The target is a phosphoribosylaminoimidazole carboxylase C-terminal domain-containing protein.

Target sequence: MINILGPEGFEGPYAVEGIKAAMKVPGVTLYIYGKHSSKPRRKLGHVTATGRTVSEAVLRATKAKKAIKLIPSATGGNV

Starting nanobody, numbered sequentially along the chain: QVQLQESGGGLVQAGGSLRLSCAASGTIDSDDIMGWYRQAPGKERELVAGINSGGSTVYADSVKGRFTISRDNAKNTVYLQMNSLKPEDTAVYYCAVHRPGDSLGVDSVRYWGQGTQVTVSS

Predicted complex (target, then binder):
Amino acid sequence: MINILGPEGFEGPYAVEGIKAAMKVPGVTLYIYGKHSSKPRRKLGHVTATGRTVSEAVLRATKAKKAIKLIPSATGGNV
Amino acid sequence: QVQLQESGGGLVQAGGSLRLSCAASGTIDSDDIMGWYRQAPGKERELVAGINSGGSTVYADSVKGRFTISRDNAKNTVYLQMNSLKPEDTAVYYCAVHRPGDSLGVDSVRYWGQGTQVTVSS
Repeated sequence: MINILGPEGFEGPYAVEGIKAAMKVPGVTLYIYGKHSSKPRRKLGHVTATGRTVSEAVLRATKAKKAIKLIPSATGGNV
Repeated sequence: QVQLQESGGGLVQAGGSLRLSCAASGTIDSDDIMGWYRQAPGKERELVAGINSGGSTVYADSVKGRFTISRDNAKNTVYLQMNSLKPEDTAVYYCAVHRPGDSLGVDSVRYWGQGTQVTVSS
């Protein structure tokens, strides 16, 4: 499980991009918390993955997490 | 043009289970995410779950561990297994197909189903 955290240096409404790209990684499950705004290190979701080994699962979750971006948005952050 | 047909809604007591089905007619792009949204009275429509053709999934946190989305690619059909239902899950559930793009949400939906009512009594 890898947390999706609010980035440093930003507070306020946000959007989540890259969800489709993250889901193209095999065996990935995303959980999106639907919070209105971001703060540094706020938990906004998390990623899990499956694999034949623990290492494969970790690699898949990490790859999916890297595809996700939190972008400032006037309307607030949901998927 | 895609048409979506939902089934499986109904009345159930709290703690119970329901299984929703959504069959799609027509061609769905392999990159498109099919999913479920719900709308309770007086609230905005919200994402519940989504799944792509490869089986990767996304869930709202509110349904984590209770709902499971699955997909039969040969039938272009998605299912939502809803367990441990709560009165708060009462809503009209809509099947959706998303347009190409990076985001999910109501604004990214290309096709909507007609909706099926789920009512959870206490």

All structures here, and every gain, loss or preservation of binding, are computed rather than measured.

## Trial 1: I33L + D102Y

The binder's I33, in CDR1, packs against target K20 and M23, while its D102, in CDR3, grazes target residues E17 to K20. Binding is computed to weaken with I33→L + D102→Y. The variant cannot be placed reliably on the target, so its contacts are unknown and neither mutation can be singled out.

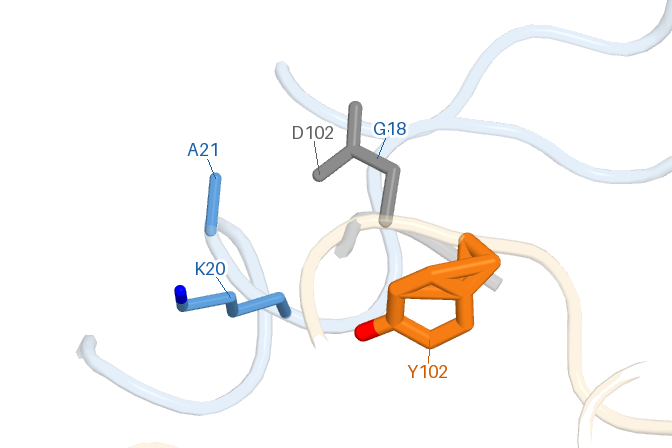
D102→Y near target G18, K20 and A21, with the old side chain gray, the new one orange and the target blue. In every panel, a dashed line is a polar contact in that particular model; the text goes by what most predictions agree on, which may be fewer bonds.

## Trial 2: G50M + S56W + T57M + V58I

In CDR2, G50 brushes target M23, and S56 hydrogen-bonds to the backbone of target M23 and V25. T57 pairs backbone to backbone with target V28 and L30, and V58 rests on target M23 and L30. Relative to the starting design, G50→M + S56→W + T57→M + V58→I does essentially nothing to predicted binding and is not kept.

W56 spreads across target A22, M23, V28 and L30, but M57 keeps only the L30 pairing, and the binder's D31 loses its salt bridge to target K24. Gains and losses may cancel.

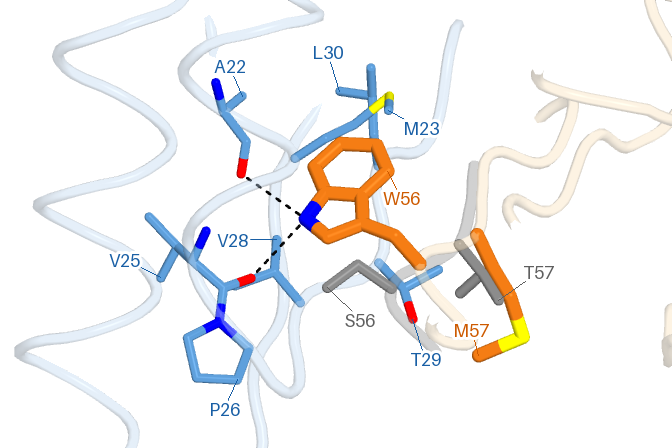
S56→W and T57→M beside target A22, M23, V25, P26 and V28 to L30.

## Trial 3: Y59F + G101E + L104M + G105I

The binder's Y59 lies against target T29 and Y31 and pairs with the backbone of target L30 and I32. In CDR3, L104 packs on target I19 and V79, while G101 and G105 hardly reach the target. Y59→F + G101→E + L104→M + G105→I is predicted to be neutral and is set aside.

F59 preserves the tyrosine's contacts, suggesting that the hydroxyl is dispensable. None of the new CDR3 residues holds a steady contact.

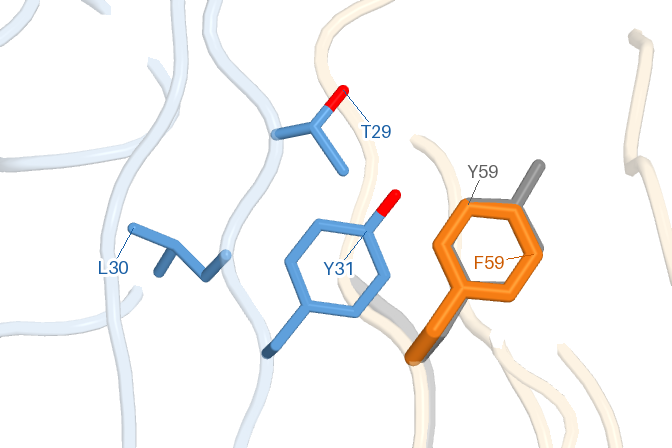
Y59→F beside target T29, L30 and Y31.

## Trial 4: S56K + D102Y + L104G + G105K

The binder's S56 bonds to the target backbone and L104 covers target I19 and V79, while D102 and G105 make only glancing contact. The computed result of S56→K + D102→Y + L104→G + G105→K is much weaker binding.

No dependable pose emerges. Lysine at 56 may be unwelcome near target K24, and glycine strips away a hydrophobic side chain. D102→Y also appeared in trial 1, but is never tested alone.

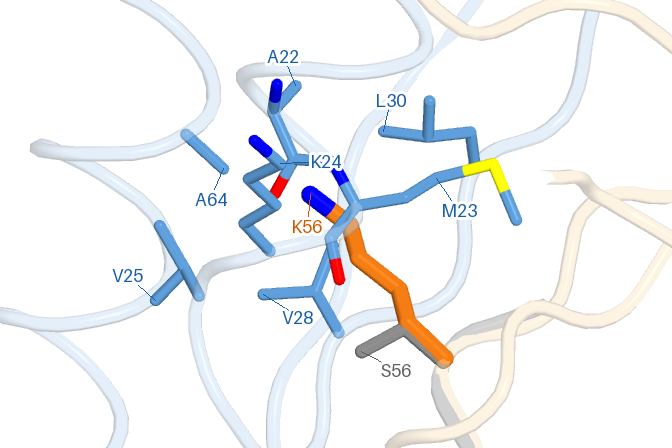
S56→K laid onto the earlier design's pose, near target A22 to V25, V28 and L30.

## Trial 5: N52D + V58I

The binder's N52 hydrogen-bonds to the backbone of target M23, and V58 packs on target M23 and L30. N52→D + V58→I reduces predicted binding, and the pose is uncertain.

Aspartate lacks asparagine's side-chain hydrogen-bond donor, which could matter here. Since trial 2 tolerated V58→I, suspicion leans toward N52→D, although the accompanying mutations differed.

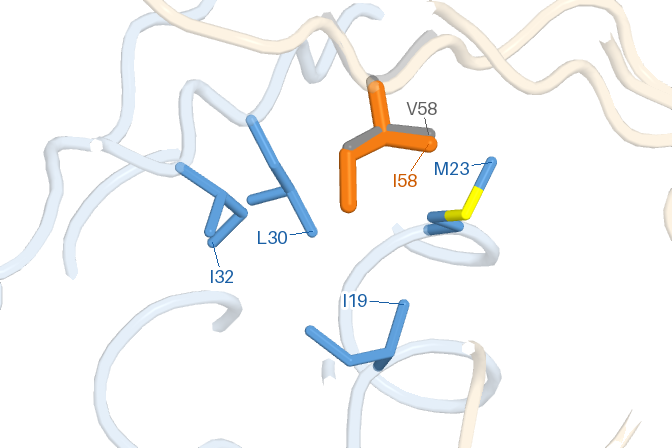
V58→I among target I19, M23, L30 and I32.

## Trial 6: P100S + R110Q

In CDR3, P100 skims target K20 and R110 has no steady contact. P100→S + R110→Q helps predicted binding, and this becomes the best design so far.

S100 still only skims the lysine, and Q110 stays clear of the target, so contacts do not explain the gain. Removing proline's backbone constraint or arginine's charge might let the loop settle differently.

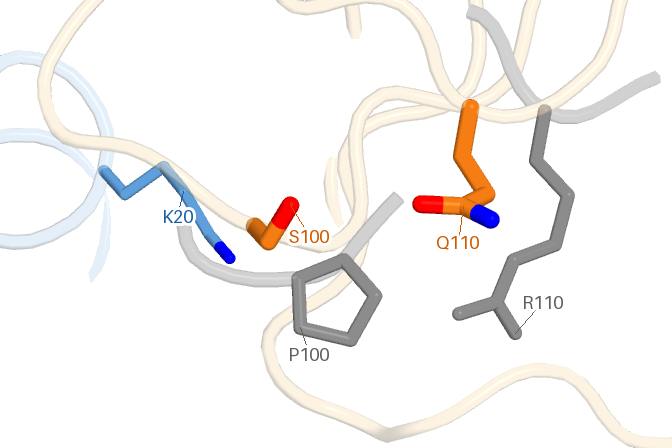
P100→S and R110→Q, with target K20.

## Trial 7: V109I

V109, late in CDR3, has no lasting contact with the target. V109→I is computed to bind much more tightly and is carried forward.

I109 does not engage the target either, but the binder's H98 now packs on target K20, and the backbone of its D31 bonds to the same lysine. The extra methylene may improve packing within the nanobody and so position the loops better.

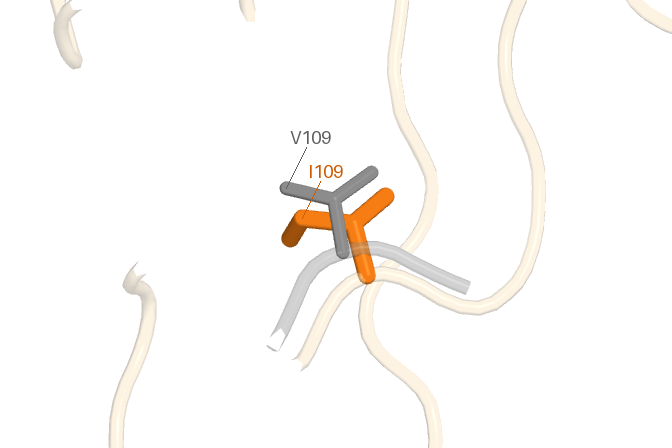
V109→I, with no target residue close enough to draw.

## Trial 8: D29S + I33P + G55R + Q110R

Of these binder positions, only I33 steadily touches the target, at K20 and M23. Compared with the best design so far, D29→S + I33→P + G55→R + Q110→R sharply reduces predicted binding.

P33 retains that packing. The binder's D31 and H98 lose their new contacts with target K20, although its D32 gains a salt bridge there. Proline may distort CDR1, or the added positive charge may suit this lysine-bearing surface poorly.

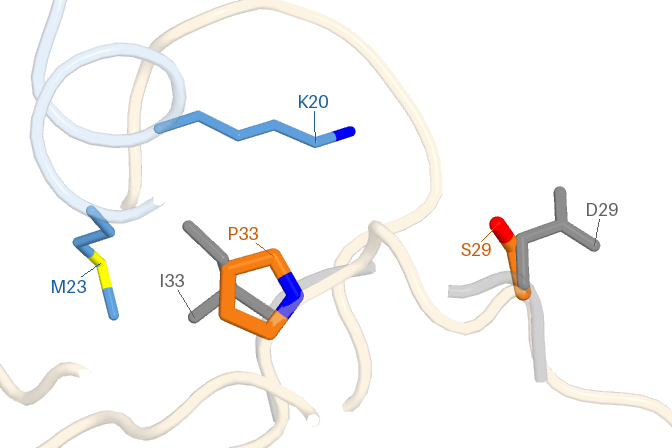
I33→P and D29→S, with target K20 and M23.

## Trial 9: I33V + T57S + H98L + S100D

The binder's I33, H98 and, faintly, S100 meet target K20, while T57 bonds to target V28, T29 and L30. I33→V + T57→S + H98→L + S100→D hurts predicted binding.

S57 and L98 keep their predecessors' contacts. The shorter V33 reaches target M23 but not K20, D100 makes no steady contact, and the binder's D31 loses its bond to K20. A looser hold on that lysine is a plausible cause.

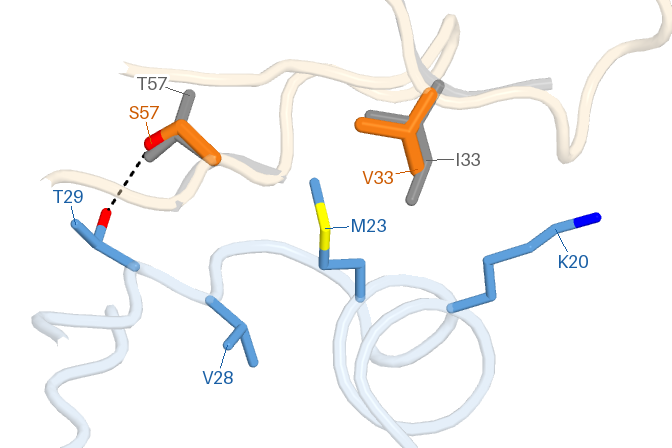
T57→S and I33→V beside target K20, M23, V28 and T29.

## Trial 10: S103F

S103, in CDR3, hydrogen-bonds to the backbone of target V79. Computed binding is about the same with S103→F, so serine stays for now.

The ring packs across target A15, V16, E17 and V79, and the binder's H98 gains a hydrogen bond to target K20. These additions may simply offset the lost serine bond.

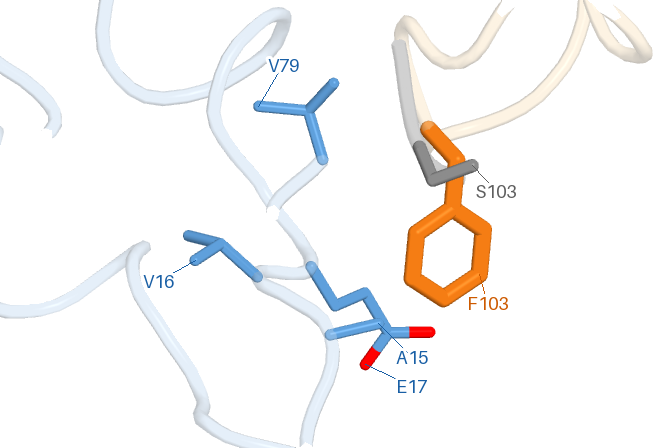
S103→F against target A15, V16, E17 and V79.

## Trial 11: S56D + V58L + D102E + G105T

In the best design so far, S56 bonds to the backbone of target M23, V25 and V28, and V58 nestles against target I19, M23 and L30. D102 sits near the like-charged target E17, and G105 pairs with the backbone of target V79. S56→D + V58→L + D102→E + G105→T greatly lowers predicted binding.

The pose is unreliable, so explanations are tentative. Aspartate cannot donate hydrogen bonds to backbone carbonyls as serine can, and E102 retains the negative charge.

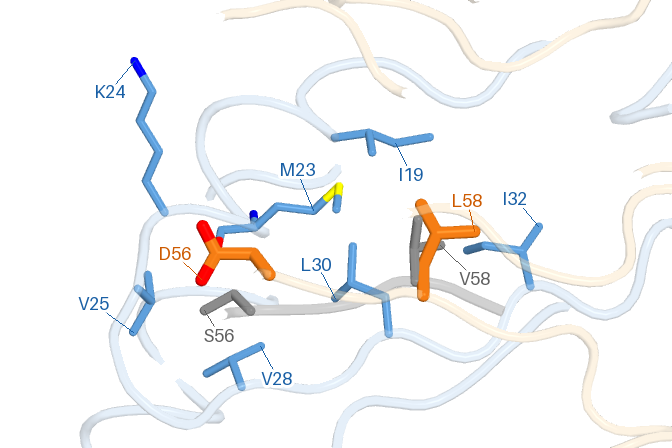
S56→D and V58→L near target I19, M23 to V25, V28, L30 and I32.

## Trial 12: D107G

D107, in CDR3, makes no steady target contact. D107→G is neutral for predicted binding and is not adopted here. Glycine makes no such contact either, suggesting that this side chain contributes little.

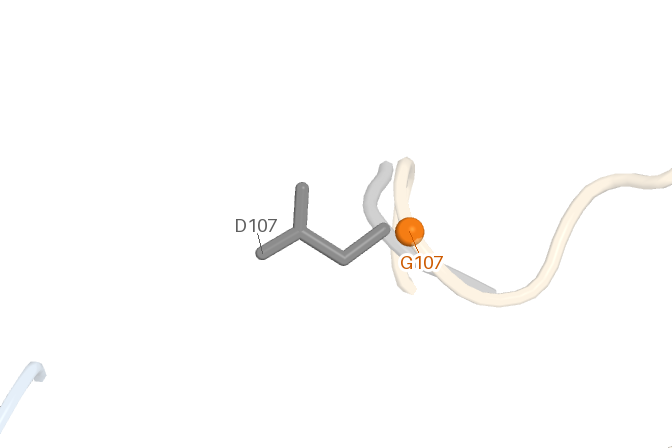
D107→G, with no target residue near enough to show.

## Trial 13: D31P + I51N + T57Y + G105R

The binder's D31 forms a salt bridge with target K24 and bonds to target K20, while I51 grazes target M23. T57 and G105 pair with the target backbone. Weaker binding is computed for D31→P + I51→N + T57→Y + G105→R.

Y57 keeps its backbone pairing and R105 reaches target S73, but P31 only brushes the lysines and the binder's H98 slips off target K20. Those losses may contribute, as may making the usually buried position 51 polar.

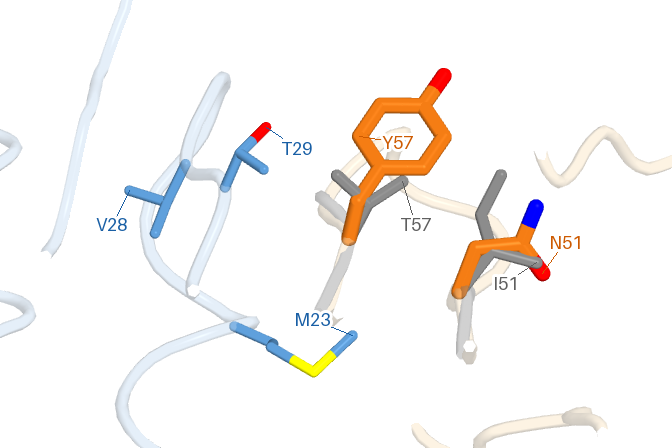
T57→Y and I51→N beside target M23, V28 and T29.

## Trial 14: D102N + S103F + D107G + S108D

The binder's D102 faces the negative charge of target E17, and S103 bonds to target V79. D107 and S108 have no steady contacts. D102→N + S103→F + D107→G + S108→D improves predicted binding, and all four are kept.

N102 hydrogen-bonds to target E17, F103 covers target A15 to E17 and V79, and the binder's H98 bonds to target K20. S103→F and D107→G were each neutral alone, so replacing repulsion with a hydrogen bond is an attractive explanation. S108→D, or the combination itself, could also matter.

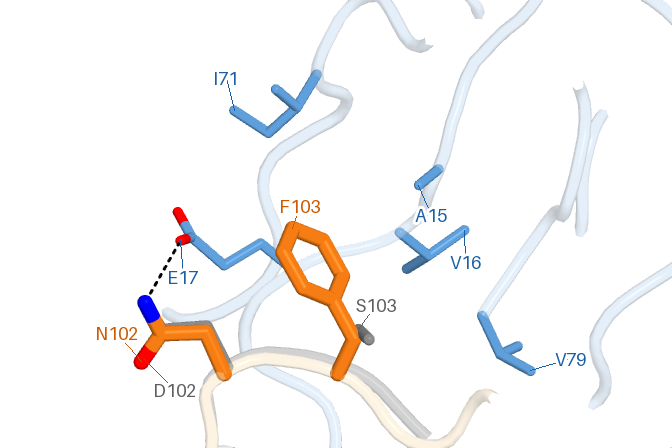
S103→F and D102→N beside target A15, V16, E17, I71 and V79.

## Trial 15: V58T + S100T

The binder's V58 sits against target I19, M23 and L30, while S100 just reaches target K20. V58→T + S100→T is predicted to hurt binding.

T58 trades packing on target L30 for a bond to its backbone, and T100 remains marginal. A hydroxyl probably suits this hydrophobic patch less well than a methyl, though the two mutations are not separated.

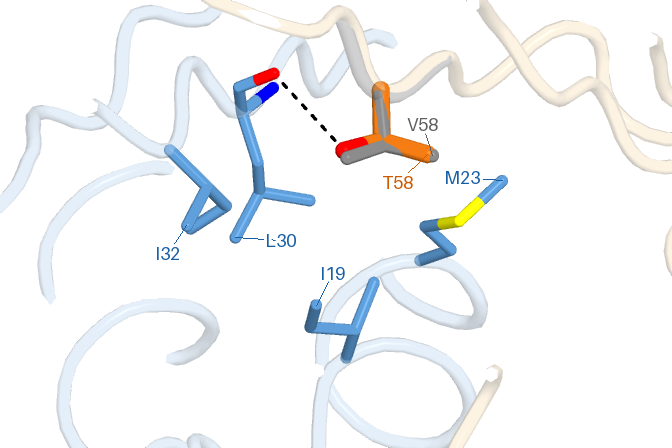
V58→T among target I19, M23, L30 and I32.

## Trial 16: D31E + F103M

The binder's D31 pairs with target K24, and F103 covers target A15 to E17 and V79. Computed binding falls with D31→E + F103→M.

E31 keeps the salt bridge and adds a bond to target K20, while M103 loses target V16. Reduced packing or glutamate's greater flexibility could be responsible.

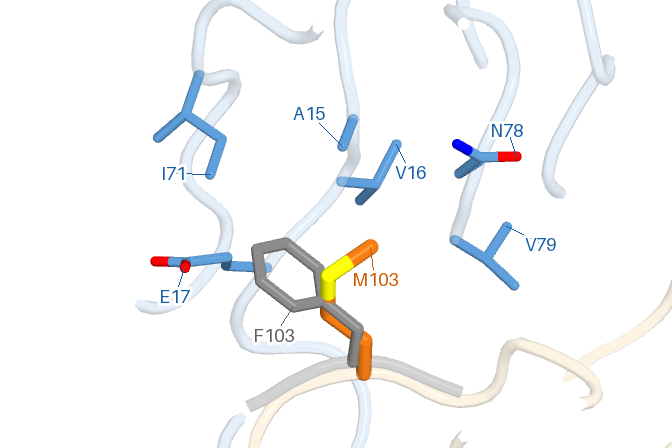
F103→M beside target A15, V16, E17, I71, N78 and V79.

## What the target wants

The best design overall comes from trial 14 and is predicted to bind far better than the start, with a confidently modelled interface. It carries P100→S + D102→N + S103→F + D107→G + S108→D + V109→I + R110→Q, all in CDR3.

Final sequence: QVQLQESGGGLVQAGGSLRLSCAASGTIDSDDIMGWYRQAPGKERELVAGINSGGSTVYADSVKGRFTISRDNAKNTVYLQMNSLKPEDTAVYYCAVHRSGNFLGVGDIQYWGQGTQVTVSS

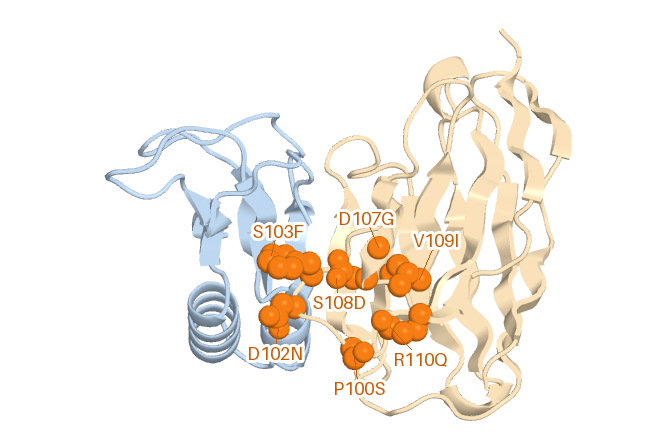
The final complex, target pale blue and binder pale orange, with side chains that differ from the start as orange spheres.

The predictions favor preserving the backbone pairing of binder positions 57, 59 and 61 with target V28, L30 and I32. Around it, they favor hydrogen-bond donors at 52 and 56, hydrophobic valine at 58 against target I19, M23 and L30, and an aromatic ring at 59. Toward target K20 and K24, they favor aspartate at 31, isoleucine at 33 and histidine at 98.

In CDR3, the preferred design places neutral asparagine at 102 beside target E17, with phenylalanine at 103 and leucine at 104 around target V79. Isoleucine at 109 gives the clearest single-mutation gain without steadily touching the target.

The predictions argue against charge at 52 or 56, proline at 31 or 33, a polar residue at 58 and tyrosine at 102, although each was tried only alongside other mutations.